The site on this NADAR domain-containing protein posed a mixed chemical problem: prolines and other nonpolar side chains lay among charged and hydrogen-bonding groups. A binder had to cover the greasy patches without stranding their polar neighbours.

Target sequence: MEKFTFFYRSQSPFSQWYPSVFIVDGVEFNCAEQYMMFKKAQLFGDEEAASKIMQAPTPREQKARGRSVRGFDQALWEANCRQFVYDGNYAKFTQNPNLLKHLLKTKGTTLVEASPTDTIWGVGLAETDARIRYRKSWRGTNWLGEILTRLREDAQQKEEQPS

Starting design, a 73-residue helical minibinder: QRRRRKKRKVKKLAKKALFAYENGNFERFQEFIDKIFDLLEELGDEELIDEAEDVLFILRIRFIRRQRRRRRR

Every structure and outcome here is a prediction, with no binding experiment behind it.

## Mutant 1: D50L, I61T

Both mutations fell in helix 3 of the starting design, where D50 formed a salt bridge with target R60 and I61 rested against target P19 and N30. The pair was predicted to impair binding. L50 still met target R60, through packing and a backbone hydrogen bond, while T61 only grazed its partners. A smaller, polar side chain probably covered that patch poorly, although the two effects were not separated.

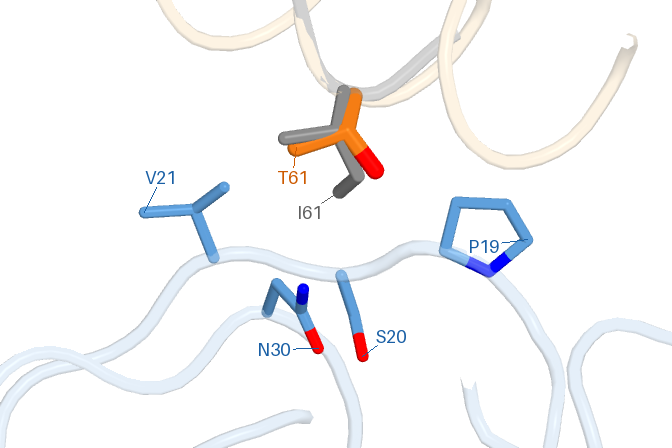
I61T beside target P19, S20, V21 and N30, with the old side chain gray, the new one orange and target residues blue. Here and below, any dashes link polar atoms that lie close in one sampled model; the text counts only contacts that most of the models share.

## Mutant 2: K7L, E41K, R60Q

K7 in helix 1 had no stable target contact, E41 in helix 2 hydrogen-bonded to target Q11, and the binder's R60 in helix 3 lay against target P19. Predicted binding improved, making this the current lead. Q60 stayed on target P19, now joined by binder I64, whereas K41 only brushed target Q11 and L7 remained unengaged. Removing a charge beside the proline may have helped, but the contacts gave no clear explanation.

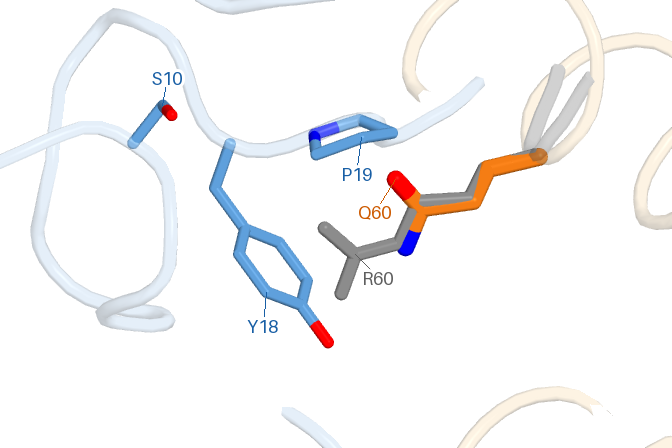
Binder R60Q near target S10, Y18 and P19.

## Mutant 3: F37Y, D54A, I64V

F37 in helix 2 leaned on target Q11. In helix 3, D54 touched target T58 and salt-bridged target R60, while I64 covered target P19 and V21. These mutations were predicted to impair binding. Y37 added a hydrogen bond to target S10, but A54 lost the salt bridge and V64 reached only target V21. The losses from shortening two side chains probably outweighed the new bond.

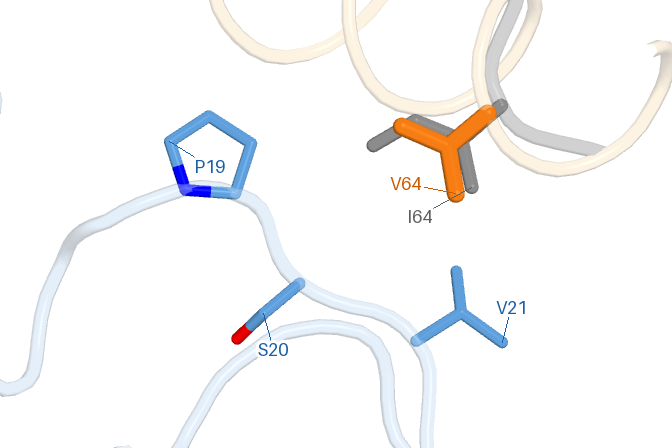
I64V beside target P19, S20 and V21.

## Mutant 4: V10I, D50A, R68N

V10 in helix 1 had no lasting target partner, D50 paired with target R60, and R68, late in helix 3, lay on target V21 and hydrogen-bonded to its backbone. Predicted binding was essentially unchanged, and the current lead stayed. A50 kept just a backbone hydrogen bond to target R60, N68 scarcely reached target V21, and I10 added no contact. Neither charged side chain appeared essential.

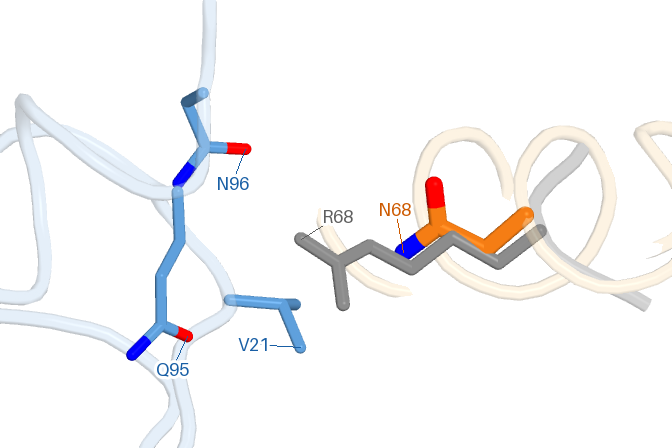
R68N near target V21, Q95 and N96.

## Mutant 5: I61Y, R68F

Aromatic rings replaced I61, which sat on target P19 and N30, and R68, which held target V21. The result was a predicted impairment of binding. Y61 traded target P19 for V21 and hydrogen-bonded to target E28, and F68 spread across target V21, F22 and I23. Binder F57, however, lost target P57. The rings may have disturbed the seating of helix 3 despite their added contacts.

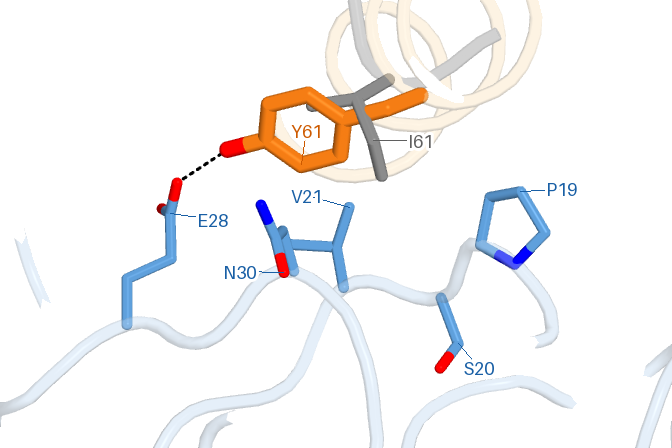
I61Y among target P19, S20, V21, E28 and N30.

## Mutant 6: D54N, I61T, R65A

Along helix 3, D54 and R65 formed salt bridges with target R60 and E28 respectively, and I61 lay between them on target P19 and N30. This mutant was predicted to impair binding severely. T61 kept its partners and N54 hydrogen-bonded to target R60, but A65 lost touch with the target. Removing charge pairs on both sides of the nonpolar patch was a plausible cause.

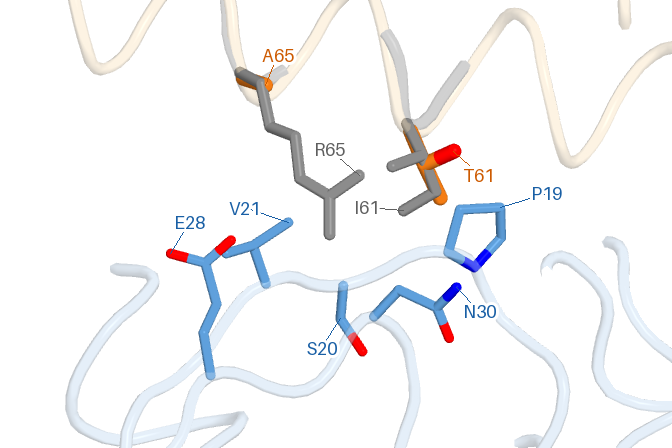
I61T and R65A with target P19, S20, V21, E28 and N30.

## Mutant 7: F37L, D54W

F37 touched target Q11, and D54 engaged target T58 and R60. Binding was predicted to be greatly impaired. L37 retained its contact, while W54 lay on target P57 and T58 with no salt bridge. Binder D50 lost its packing and backbone bond to target R60, and binder E46 its bridge to target R9. A bulky neutral ring probably disrupted this charged region.

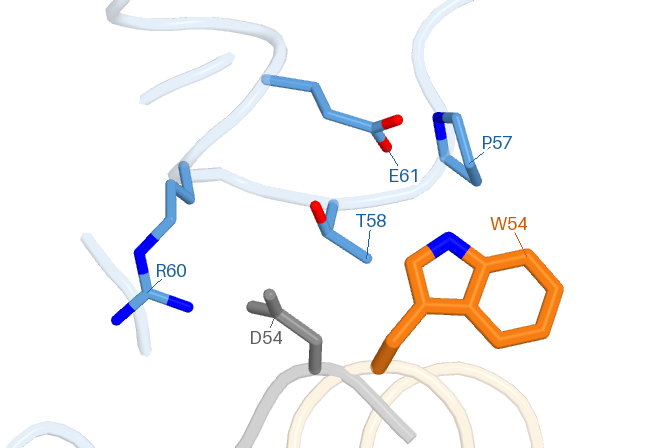
D54W beside target P57, T58, R60 and E61.

## Mutant 8: F57Y, I61M

F57, midway along helix 3, nestled among target P19, N30, C31, P57, T58 and P59, sharing the first two with binder I61. Mutating both was predicted to impair binding. Y57 hydrogen-bonded to target N30 but left C31 and P57, while M61 extended to target V21. Binder I58 also lost target P57. Accommodating the hydroxyl may have drawn the ring out of a snug fit, though methionine could have contributed.

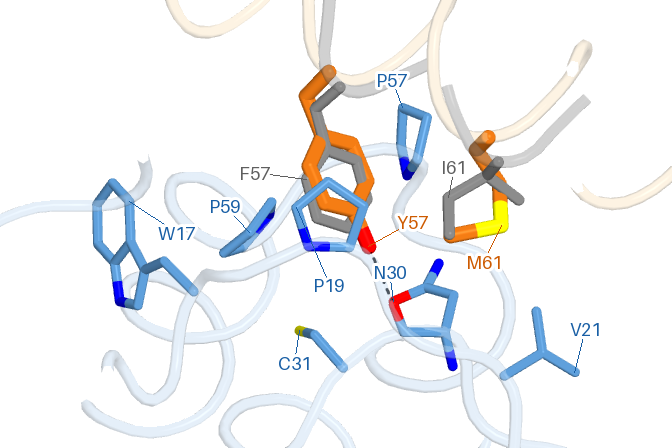
F57Y and I61M with target W17, P19, V21, N30, C31, P57 and P59.

## Mutant 9: D54E, I58Y

D54 bridged to target R60, and I58, a helical turn away, covered target P57 and T58. The two larger residues impaired predicted binding. E54 preserved the bridge and hydrogen-bonded to target T58, but Y58 made only glancing contact with target P57. Lost packing, or the acid's extra length, may have mattered even with the charge conserved.

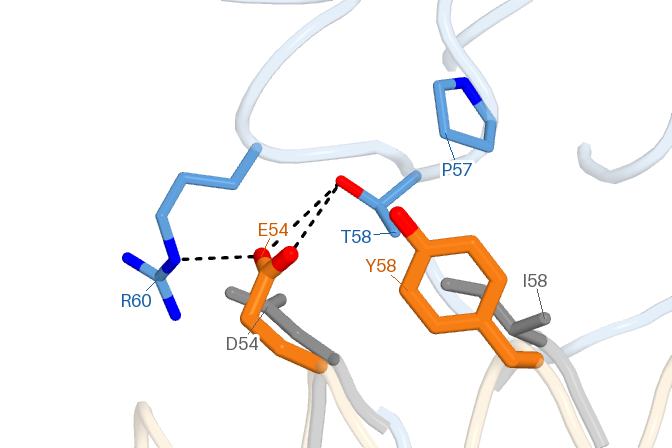
D54E and I58Y beside target P57, T58 and R60.

## Mutant 10: R65K, R68A

R65 paired with target E28, and R68 contacted target V21, including its backbone. Little change in binding was predicted, so neither mutation was kept. K65 maintained the salt bridge and also touched target V21, while A68 had no stable partner. Lysine seemed an adequate substitute at 65, and R68 again looked dispensable.

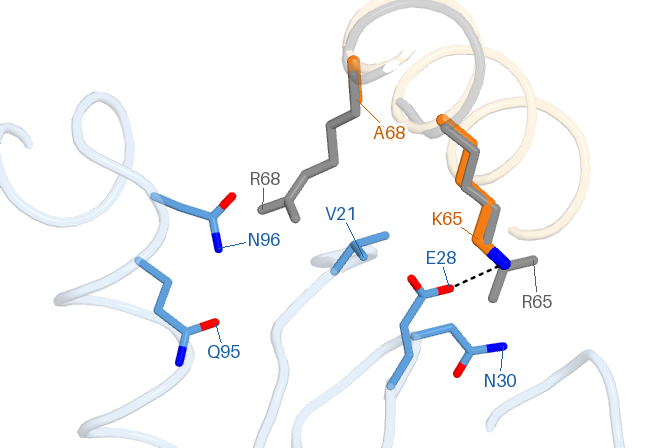
R65K and R68A near target V21, E28, N30, Q95 and N96.

## Mutant 11: I49Y, D50A

Early in helix 3, I49 hardly reached target R9, and D50 formed its salt bridge with target R60. Together the mutations were predicted to improve binding, and both entered the current lead. Y49 lay against target R9 and hydrogen-bonded to target Q11, while A50 retained the backbone bond to target R60. Since D50A had appeared in a neutral mutant, the ring's longer reach was the likelier source of the gain.

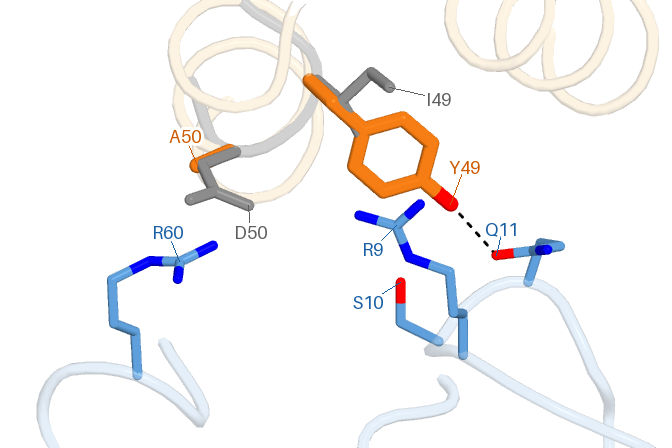
D50A and I49Y with target R9, S10, Q11 and R60.

## Mutant 12: Q60L, R72K

Q60 rested on target P19, and R72, at the end of helix 3, skimmed target I23. A predicted improvement in binding made this the current lead. L60 stayed on the proline, K72 had no persistent contact, and binder F26 in helix 2 now met target N98, L99 and H102. Leucine plausibly suited the nonpolar proline ring better, though the link to helix 2 was unclear.

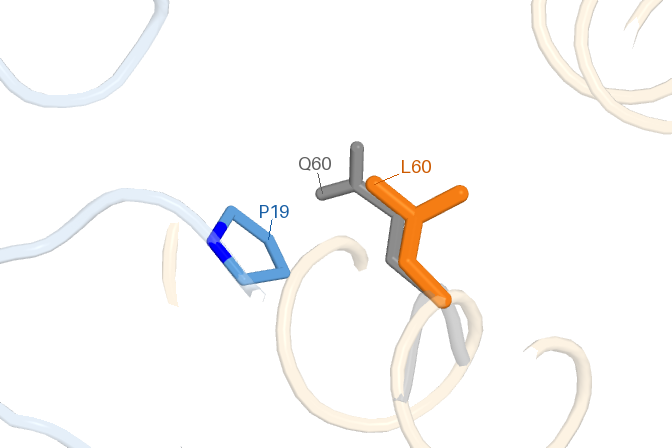
Q60L beside target P19.

## Mutant 13: Q30M, F37Y, I61V

Q30 in helix 2 hydrogen-bonded to target Y18 and the backbone of target Q11, and packed against target P13 and Y18. F37 touched target Q11, and I61 target P19 and N30. The combination was predicted to impair binding sharply. Y37 kept its contact, but M30 lost the hydrogen bonds, V61 left target P19, and binder F26 came off its patch. Both helices probably lost support.

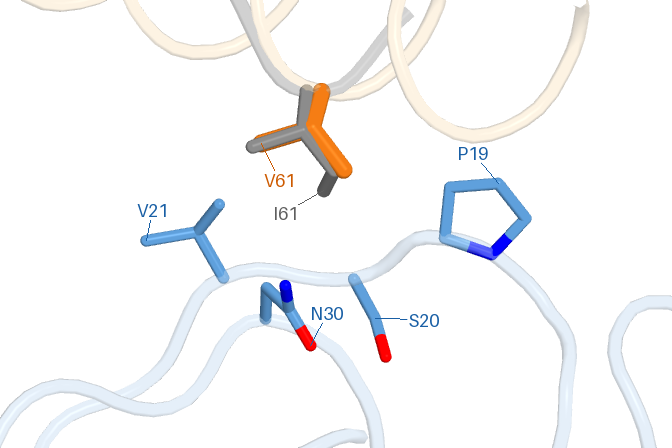
I61V near target P19, S20, V21 and N30.

## Mutant 14: D34R, Y49T, E53Q

D34 in helix 2 grazed target Q11, and Y49 lay on target R9. E53 in helix 3 hydrogen-bonded to target S10, touched target W17 and salt-bridged target R60. Predicted binding was heavily impaired. R34 and T49 had no stable partners, Q53 kept only faint contacts, and binder Q30 lost its hydrogen bonds. Losing the ring and making the binder more positive near two target arginines could both have contributed.

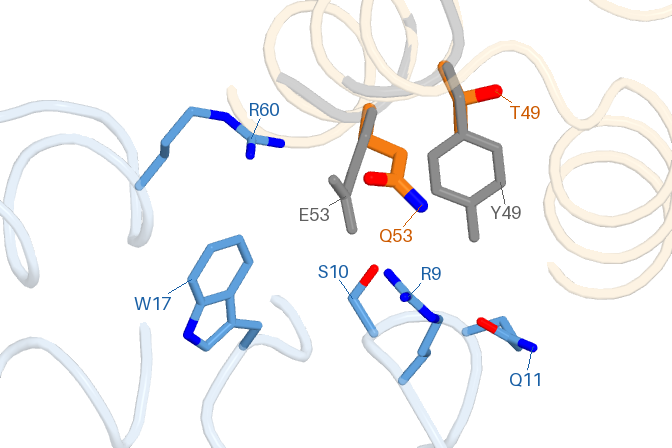
E53Q and Y49T with target R9, S10, Q11, W17 and R60.

## Mutant 15: Y49W, I64L

Y49 leaned on target R9, and I64 spanned target P19 and V21. These swaps left predicted binding about level and were not carried forward. W49 held target R9, while L64 kept only target P19. Both positions apparently tolerated a chemically similar side chain.

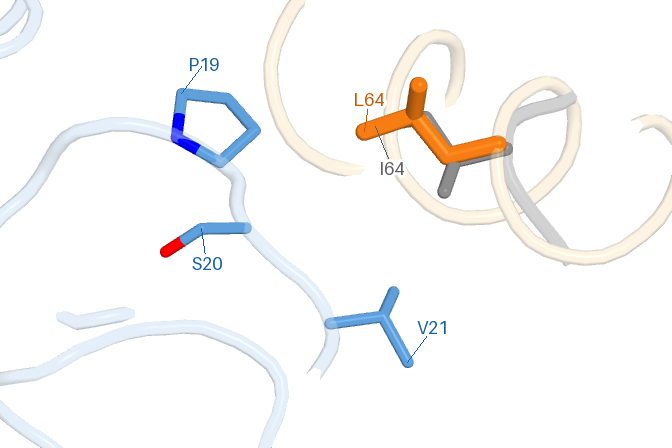
I64L beside target P19, S20 and V21.

## Mutant 16: Q30N, I61V

Each mutation removed one carbon, from Q30 where it met target Q11, P13 and Y18, and from I61 where it covered target P19 and N30. The pair was predicted to impair binding strongly. Binder N30 scarcely reached target Y18, V61 lost target P19, and binder E27 lost a salt bridge to target K105. Reach seemed important even with the chemistry conserved, but because mutant 13 also carried I61V, the two positions could not be disentangled.

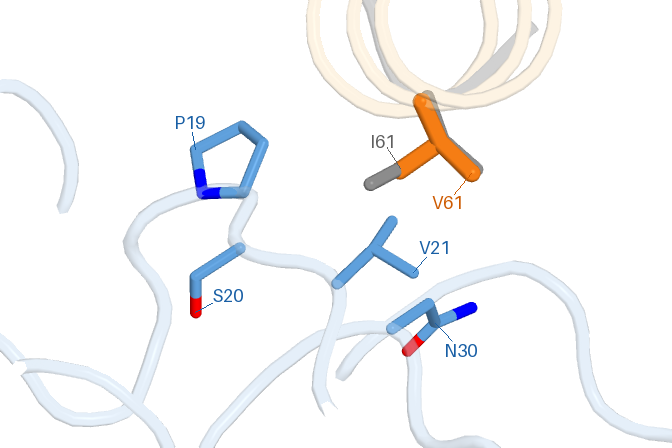
I61V with target P19, S20, V21 and N30.

## The final design and what the target favored

Mutant 12 was the best overall, with predicted binding greatly improved over the start. It carried K7L, E41K, I49Y, D50A, R60L (by way of glutamine) and R72K.

Final sequence: QRRRRKLRKVKKLAKKALFAYENGNFERFQEFIDKIFDLLKELGDEELYAEAEDVLFILLIRFIRRQRRRRKR

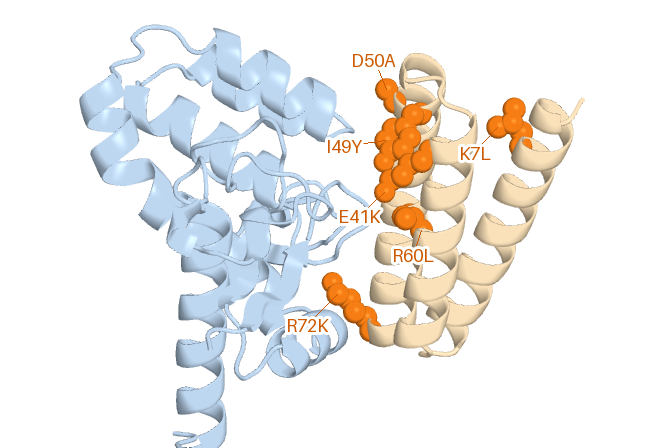
The final complex, with the target pale blue, the binder pale orange and side chains that differ from the start as orange spheres.

The predictions favored a nonpolar face on helix 3, with F57 among the target's prolines, I58 on target P57 and T58, and L60, I61 and I64 around target P19. They favored complementary charges on either side: E53 and D54 for target R60, and arginine or lysine at 65 for target E28. An aromatic residue at 49 suited target R9. On helix 2, the preferred design used Q30 for hydrogen bonds to target Q11 and Y18, supported by packing from F26, I33 and F37 and a salt bridge from E27.

Binder positions 50 and 68 tolerated alanine. Although mutations were always tested in groups, the predictions argued against neutralizing the acids at 53 and 54, placing tyrosine at 57 or 58, and replacing Q30 or I61, even with close relatives.